# Changing a nanobody against a phage minor head protein

The starting design is a 114-residue nanobody that meets its target, a phage minor head protein from Burkholderia, with both its CDR loops and the framework beside them. Whether a change strengthens binding, weakens it or leaves it alone is a computed judgment, and the structures are predictions too.

Target sequence: MKKPTQRQLDSQMRAYMKHRFEAYMEGVERWPYWQWICIDDGRSCELCRKRSGKVFHYSDSIWQRLPPIHSGCRCRFRQRREKDLVELGLTVSSGADFMNEDGAPR

Starting nanobody: QVQLVESGGGLVQAGGSLRLSCAASGSISSDNWMGWYRQAPGKQRELVAAITSSGRPIYADSVKGRFTLSRDNAKNTVYLQMNSLKPEDTAVYYCNVGQFRSYWGQGTQVTVSS

Predicted structure:
Amino acid sequence: MKKPTQRQLDSQMRAYMKHRFEAYMEGVERWPYWQWICIDDGRSCELCRKRSGKVFHYSDSIWQRLPPIHSGCRCRFRQRREKDLVELGLTVSSGADFMNEDGAPR
Amino acid sequence: QVQLVESGGGLVQAGGSLRLSCAASGSISSDNWMGWYRQAPGKQRELVAAITSSGRPIYADSVKGRFTLSRDNAKNTVYLQMNSLKPEDTAVYYCNVGQFRSYWGQGTQVTVSS
């Protein structure tokens, strides 16, 4: 019995996140904000940790590059309503603060 | 190595129409999506429309019903038909190929006069 390679796991995660993106786009009138969520177990890289917990509008260009942003990345994203942001004390961030001009993560 | 060539921008009166094209050269993975972002002066680059490998187009709320995205897979080209244009649609429109390595076009200016 073979365990999946990291490349196979990354590919499965990319397909899952693409499907999630498509599903979330159908709900943007109700849930226009998406929150970046990474597993907080000390194994996440600095690029992922900087984004974890941050909220971006669905139209922000940060979403043109979905998680995983590198091999082994274990981040995902979830929908939020505007009232959720108020209740949780969250603010909307700008993807420009987390990307170079060419779209590479920073 | 993917190069993106946009065309179709220009000046148009409010209520008018434009059709943008983006041709991708090189090999595009079936996992990629193609689409359009736009950026007005002093604003963040924002999603306009995208089409995934499933072929289902998706749209930002601000353009639904006015813009139509289509893809010609044989030519690796996407088309954005922009109808009922408004001054707030004025922006540089960028073609994008995502997800895992980002490719951007140089942008094409769309200006909608009142």
């Amino acid at each position: 019995m073979k365990k999946p390679t990291q490349r196979q796991l990354d590919s499965q995660m990319r397909a899952y996140m693409k499907h999630r993106f498509e599903a979330y786009m159908e709900g943007v009138e109700r849930w226009p904000y998406w929150q970046w969520i990474c597993i907080d177990d000390g194994r996440s890289c600095e690029l992922c940790r900087k984004r974890s917990g941050k909220v971006f509008h669905y139209s922000d260009s940060i979403w043109q590059r979905l998680p995983p942003i590198h091999s082994g990345c274990r981040c995902r994203f979830r929908q939020r309503r505007e009232k959720d942001l108020v209740e949780l004390g969250l603010t909307v961030s700008s993807g420009a603060d987390f990307m170079n001009e060419d779209g590479a993560p920073r | 190595q993917v190069q993106l060539v946009e065309s179709g921008g220009g000046l148009v009166q409010a209520g008018g129409s434009l059709r943008l094209s983006c041709a991708a050269s090189g090999s595009i993975s079936s996992d990629n999506w193609m689409g359009w972002y736009r950026q007005a002066p002093g604003k963040q680059r924002e999603l306009v429309a995208a089409i995934t490998s499933s072929g289902r187009p998706i749209y930002a709320d601000s353009v639904k019903g006015r813009f139509t995205l289509s893809r010609d897979n044989a030519k690796n080209t996407v088309y954005l038909q922009m109808n009922s244009l408004k001054p707030e649609d004025t922006a540089v429109y960028y073609c994008n190929v995502g997800q895992f390595r980002s490719y951007w076009g140089q942008g094409t200016q769309v200006t909608v006069s009142s």

Numbering runs sequentially along each chain, without an antibody scheme. The nanobody's CDR2 lies against a helical stretch of the target: T52 and S54 hydrogen-bond to target E22, R56 forms a salt bridge with target E26, and I58 rests on target F21 and M25. Nearby, target Q64 is surrounded by the nanobody's W33, Y37, N96, S102 and W104.

Each step changes the parent sequence, the best nanobody so far, and is compared with it.

## Step 1: S54D

S54D makes predicted binding much weaker. The CDR2 serine hydrogen-bonds to target E22, whereas the aspartate variant has no reliable pose. Replacing a hydrogen-bond donor with a negative charge beside a glutamate probably turns attraction into repulsion.

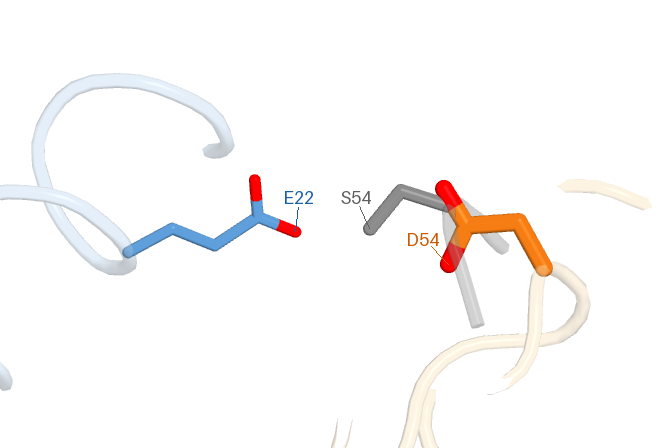
S54D beside target E22, with the old side chain in gray, the new one in orange and target residues in blue. Throughout, dashed lines are the polar contacts of just the one model drawn; only those that persist from model to model count as bonds in the text.

## Step 2: D31T+I58F+Q99R+F100L

With D31T+I58F+Q99R+F100L, predicted binding is far weaker. In the parent, D31 grazes target K18, I58 sits on target F21 and M25, and CDR3's Q99 and F100 lean on target K18 and R14. The variant cannot be placed with confidence. Arginine near those positive residues is a suspect, but no change is isolated.

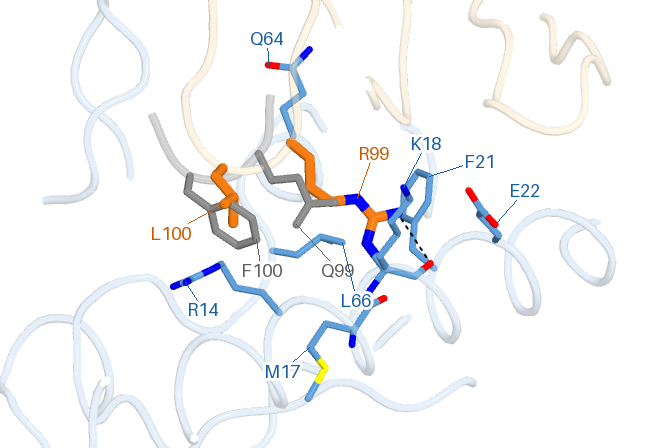
Q99R and F100L near target R14, K18, F21 and L66.

## Step 3: Q99Y

Q99Y leaves predicted binding about the same. The glutamine rests against target K18; tyrosine also reaches target F21 and L66, hydrogen-bonds to E22, and pairs its backbone with those of Q64 and L66. The added contacts bring no clear benefit, so Q99 stays.

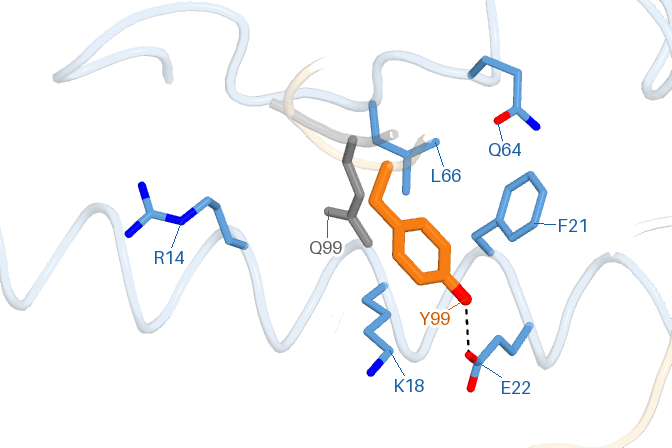
Q99Y among target K18, F21, E22, Q64 and L66.

## Step 4: R101E

R101E gives stronger predicted binding and joins the parent sequence. This CDR3 arginine has no lasting contact, and the glutamate only brushes target R65. Elsewhere, nanobody D31 gains a salt bridge to target K18, though that also appears in step 3 without benefit. A plausible explanation is that negative charge suits the neighborhood of target R14, K18 and R65.

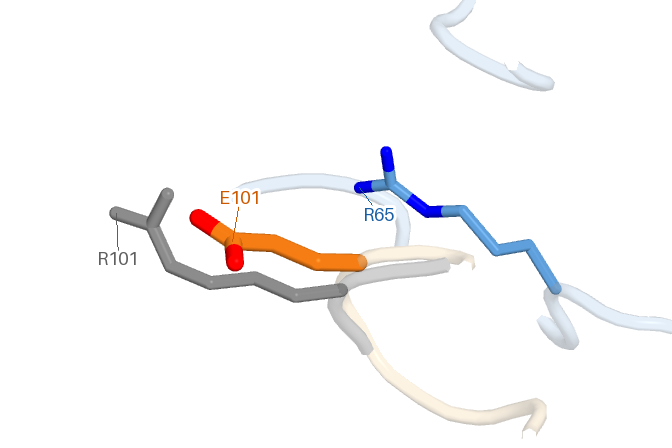
R101E next to target R65.

## Step 5: Q99Y

On the parent carrying E101, Q99Y makes little difference to predicted binding. Glutamine already pairs its backbone with target Q64. Tyrosine adds pairing with target L66 and lies against K18, F21 and L66, but nanobody S54 loses its bond to target E22. Gains and losses may cancel, and the parent stands.

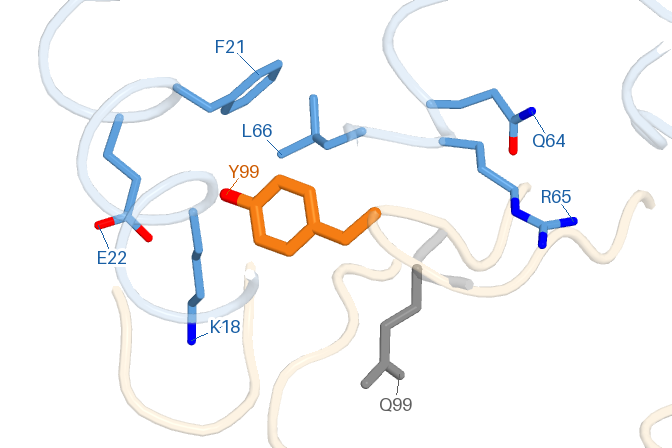
Q99Y with target K18, F21, Q64 and L66.

## Step 6: D31S+T52R+S54V+Y59M

Predicted binding is much weaker with D31S+T52R+S54V+Y59M. Position 31 trades its salt bridge with target K18 for a hydrogen bond, while position 59 stays peripheral. R52 forms a salt bridge to target E22, but V54 loses contact with it. The small hydroxyl side chains may suit E22 better than a long arginine, although the four changes cannot be separated.

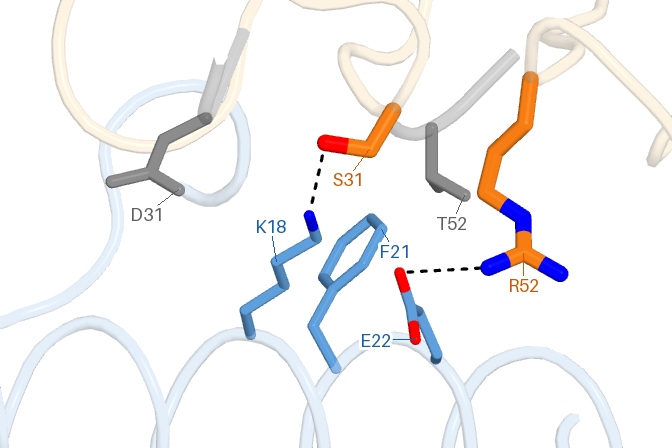
T52R and D31S facing target K18, F21 and E22.

## Step 7: I58V

I58V strengthens predicted binding and is carried forward. Both side chains cover the hydrophobic patch at target F21 and M25, valine with one carbon fewer. The fit may be subtly different, but the contacts do not explain the gain.

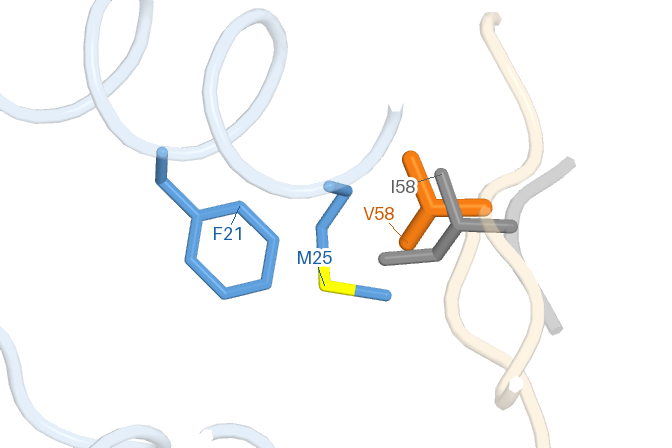
I58V against target F21 and M25.

## Step 8: S54H+Y59R+F100E+S102Q

S54H+Y59R+F100E+S102Q leaves predicted binding far weaker. In the parent, Y59 only skims target M25, but S54 bonds to target E22, F100 rests on target R14, and S102 bonds to target Q64 and the backbone of D102. No dependable pose emerges for the variant. Larger side chains may crowd the serine sites, though any of the changes could contribute.

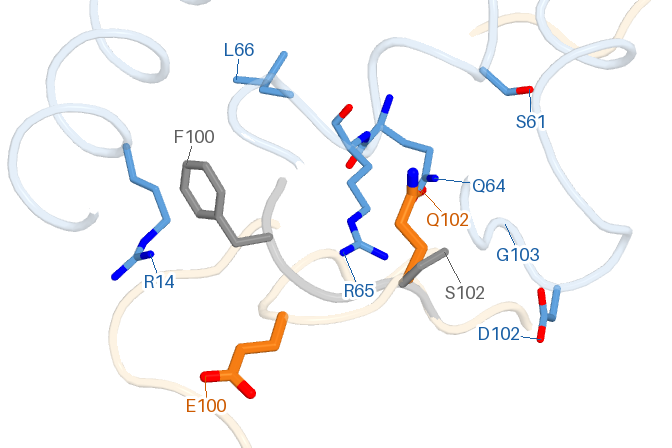
F100E and S102Q, overlaid on the parent's pose, near target R14, Q64 and D102.

## Step 9: Q99Y

With V58 in place, Q99Y again yields similar predicted binding. Glutamine now touches target K18 and L66 and pairs its backbone with Q64 and L66. Tyrosine does likewise and adds a hydrogen bond to target E22, while nanobody R56 loses its salt bridge to target E26. Q99 remains.

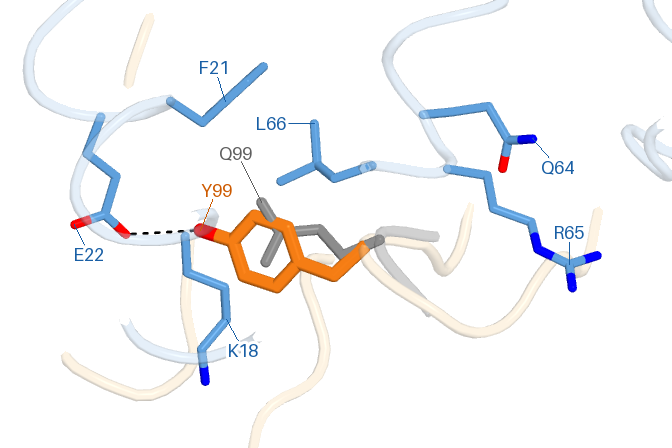
Q99Y alongside target K18, E22, Q64 and L66.

## Step 10: N96E

N96E sharply weakens predicted binding. The asparagine at the base of CDR3 hydrogen-bonds to target Q64, and with glutamate the model finds no convincing pose. A charged group is probably costly in such a closely packed part of the interface.

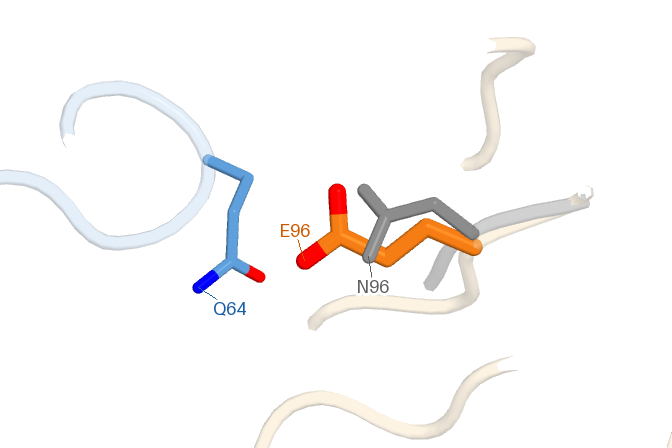
N96E, overlaid on the parent's pose, beside target Q64.

## Step 11: R56K

Predicted binding holds steady with R56K. Lysine forms the same salt bridge to target E26 as arginine, suggesting that either positive side chain serves here. The parent keeps R56.

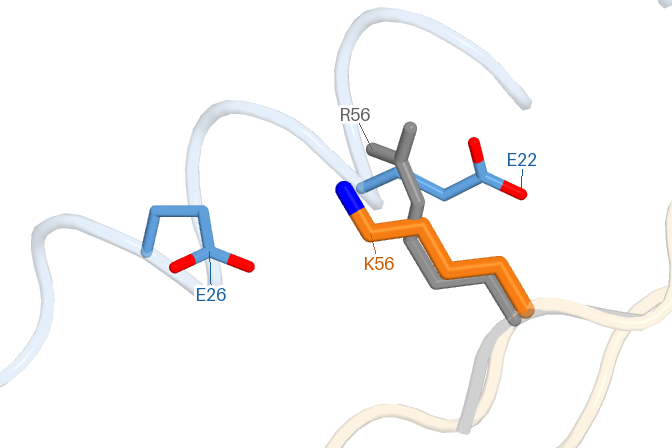
R56K near target E22 and E26.

## Step 12: S54R+V58M+N96H+S102L

For S54R+V58M+N96H+S102L, predicted binding is much weaker. Larger side chains replace S54 at target E22, V58 on target F21 and M25, and both N96 and S102 at target Q64. The resulting pose is too uncertain to read. Disturbing both polar sites probably hurts, but the blame cannot be divided.

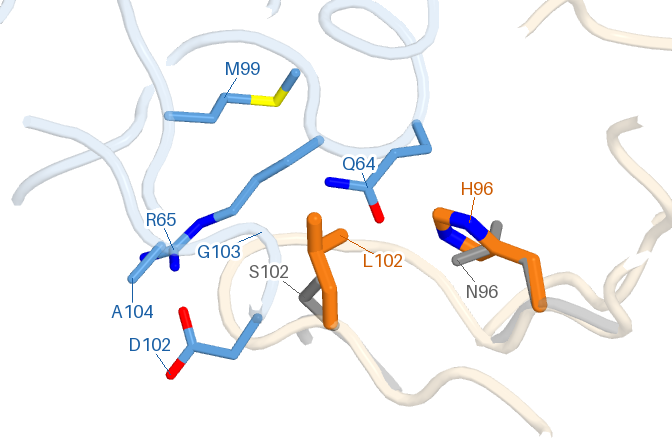
S102L and N96H, overlaid on the parent's pose, around target Q64, D102 and G103.

## Step 13: V58Y

V58Y has no clear effect on predicted binding. Tyrosine covers target F21 and M25 as valine does and extends to E22, while nanobody T52 loses its hold on that glutamate. The position evidently has room for a ring, so smallness alone does not explain valine's advantage over isoleucine. V58 stays.

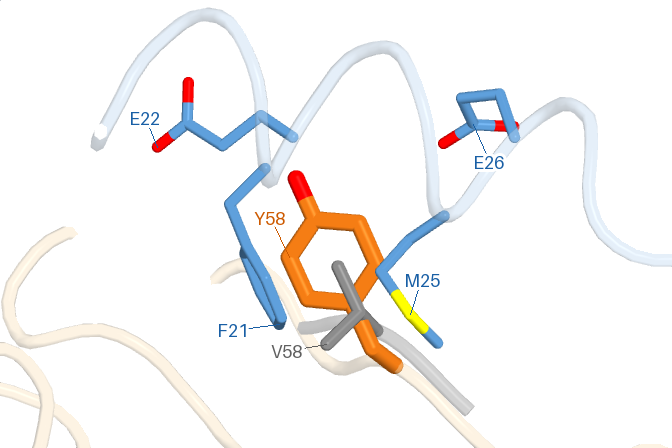
V58Y over target F21, E22 and M25.

## Step 14: S54A+Y59W+F100M+E101R

S54A+Y59W+F100M+E101R results in far weaker predicted binding. M100 still rests on target R14, as phenylalanine does, but A54, W59 and R101 make no lasting contact. Target E22 loses its hydrogen bonds from nanobody positions 52 and 54. That loss and the reversal of R101E are both plausible causes.

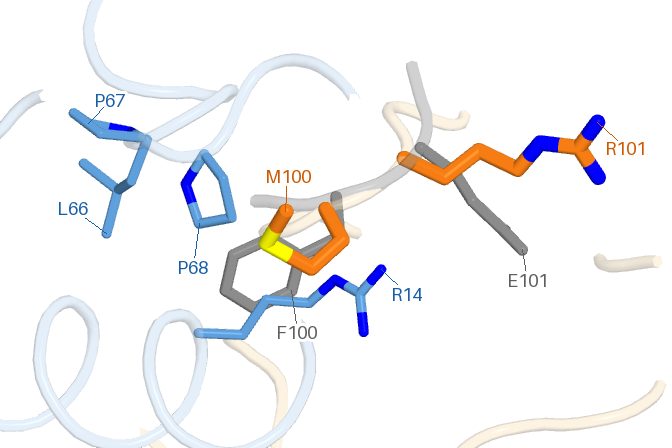
F100M and E101R near target R14, L66, P67 and P68.

## Step 15: W33K+M34E+Y59H+Q99Y

With W33K+M34E+Y59H+Q99Y, predicted binding is stronger, and all four changes enter the parent sequence. In CDR1, K33 keeps the tryptophan's contact with target F21 but not Q64, and position 34 stays out of contact. H59 skims target M25 as tyrosine does, and Y99 adds contact with target F21. Nanobody R45 also gains a backbone bond to target S61.

Q99Y alone is neutral on this same parent, so the gain presumably needs at least one of the other changes. The contacts do not say which.

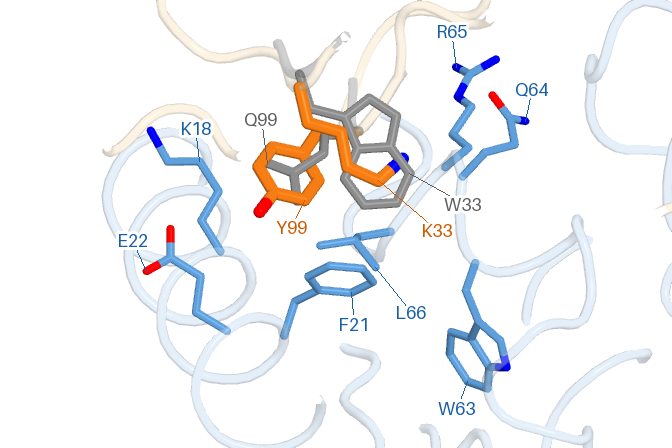
Q99Y and W33K around target K18, F21, Q64 and L66.

## Step 16: T52A+R56H+Y99F+S102L

T52A+R56H+Y99F+S102L makes predicted binding much weaker. A52 loses the hydrogen bond to target E22, and H56 loses the salt bridge to target E26. L102 presses on target Q64 and R65 without serine's hydrogen bonds. F99 packs like tyrosine but lacks its backbone pairing with target Q64. The combined loss of polar contacts is the likely cost.

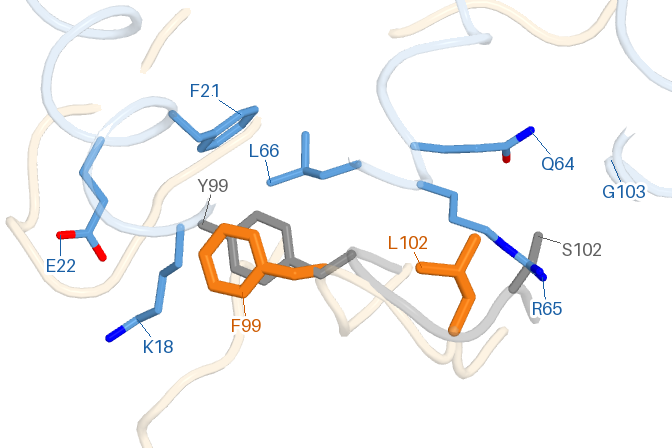
Y99F and S102L with target K18, F21, Q64, R65 and L66.

## Step 17: N96D

Predicted binding is far weaker with N96D. Aspartate still hydrogen-bonds to target Q64, but backbone pairing is lost between nanobody Y99 and target Q64, and between nanobody R45 and target S61. Since aspartate is about the size of asparagine, this and N96E together point to negative charge as the problem.

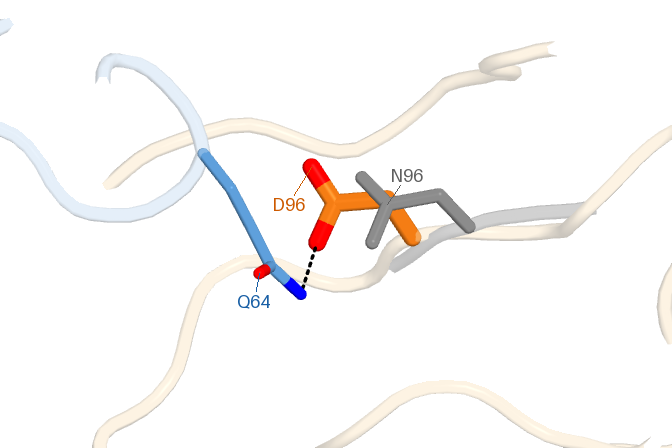
N96D next to target Q64.

## Step 18: Y99F

Y99F alone preserves predicted binding. Phenylalanine keeps the packing on target K18, F21 and L66 and the backbone pairing with Q64 and L66. The hydroxyl seems dispensable, which directs suspicion in step 16 toward the other changes. The parent retains Y99.

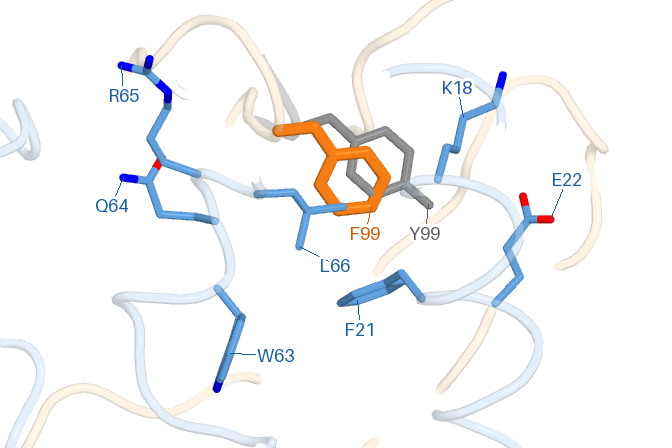
Y99F among target K18, F21, Q64 and L66.

## Step 19: Y99D

Y99D leaves predicted binding roughly unchanged. Aspartate gives up the ring's packing and the backbone pairing, and only grazes target R14 and R65. Meanwhile, nanobody K33 reaches target L66 and the backbone of W63. These shifts, or attraction to the arginines, may compensate; either way, a ring appears optional here. Y99 stays.

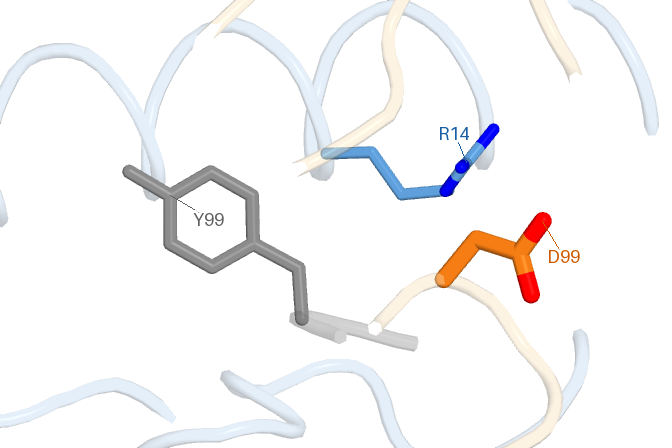
Y99D near target R14, with the parent overlaid on the new pose.

## The resulting design

The best design carries W33K+M34E+I58V+Y59H+Q99Y+R101E, collected in steps 4, 7 and 15. Its predicted binding is much stronger than the starting design's, and its interface is modelled with confidence.

Final nanobody: QVQLVESGGGLVQAGGSLRLSCAASGSISSDNKEGWYRQAPGKQRELVAAITSSGRPVHADSVKGRFTLSRDNAKNTVYLQMNSLKPEDTAVYYCNVGYFESYWGQGTQVTVSS

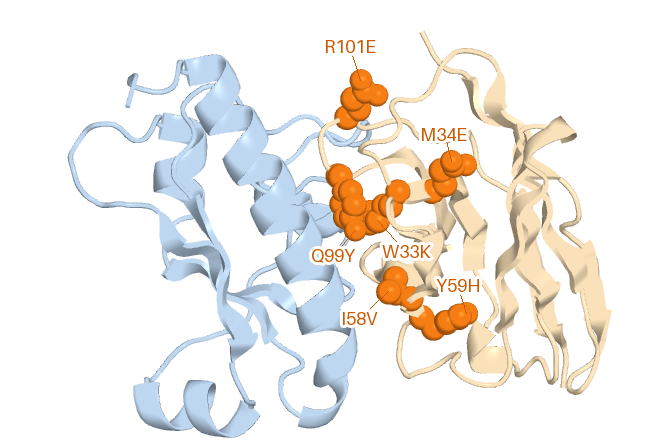
The whole final complex, with the target in pale blue, the nanobody in pale orange and side chains that differ from the start as orange spheres.

## What this target wants from a binder

Along the target's helical face, the predictions favor small hydrogen-bond donors at E22, supplied by nanobody T52 and S54. Every variant that replaces S54 has much weaker predicted binding, though only aspartate is tested alone. Opposite target E26, position 56 can be arginine or lysine. On the patch at target F21 and M25, valine at 58 is preferred to isoleucine, and tyrosine does about as well as valine.

Around target Q64, the models favor neutral polar partners, nanobody N96 and S102, although the evidence for S102 comes only from combined changes. Framework residues Y37, R45, L47 and W104 hold the target between S59 and Q64 in the final model, but are never varied.

Near the target's positive R14, K18 and R65, the predictions prefer glutamate to arginine at nanobody position 101. The best design also pairs D31 with target K18 and lays F100 across target R14, K18, L66 and P68. Position 99 is permissive, accepting glutamine, tyrosine, phenylalanine or aspartate.

The clearest things to avoid, according to the predictions, are acidic side chains at nanobody positions 54 and 96, and combinations that strip away the polar contacts with target E22 and Q64.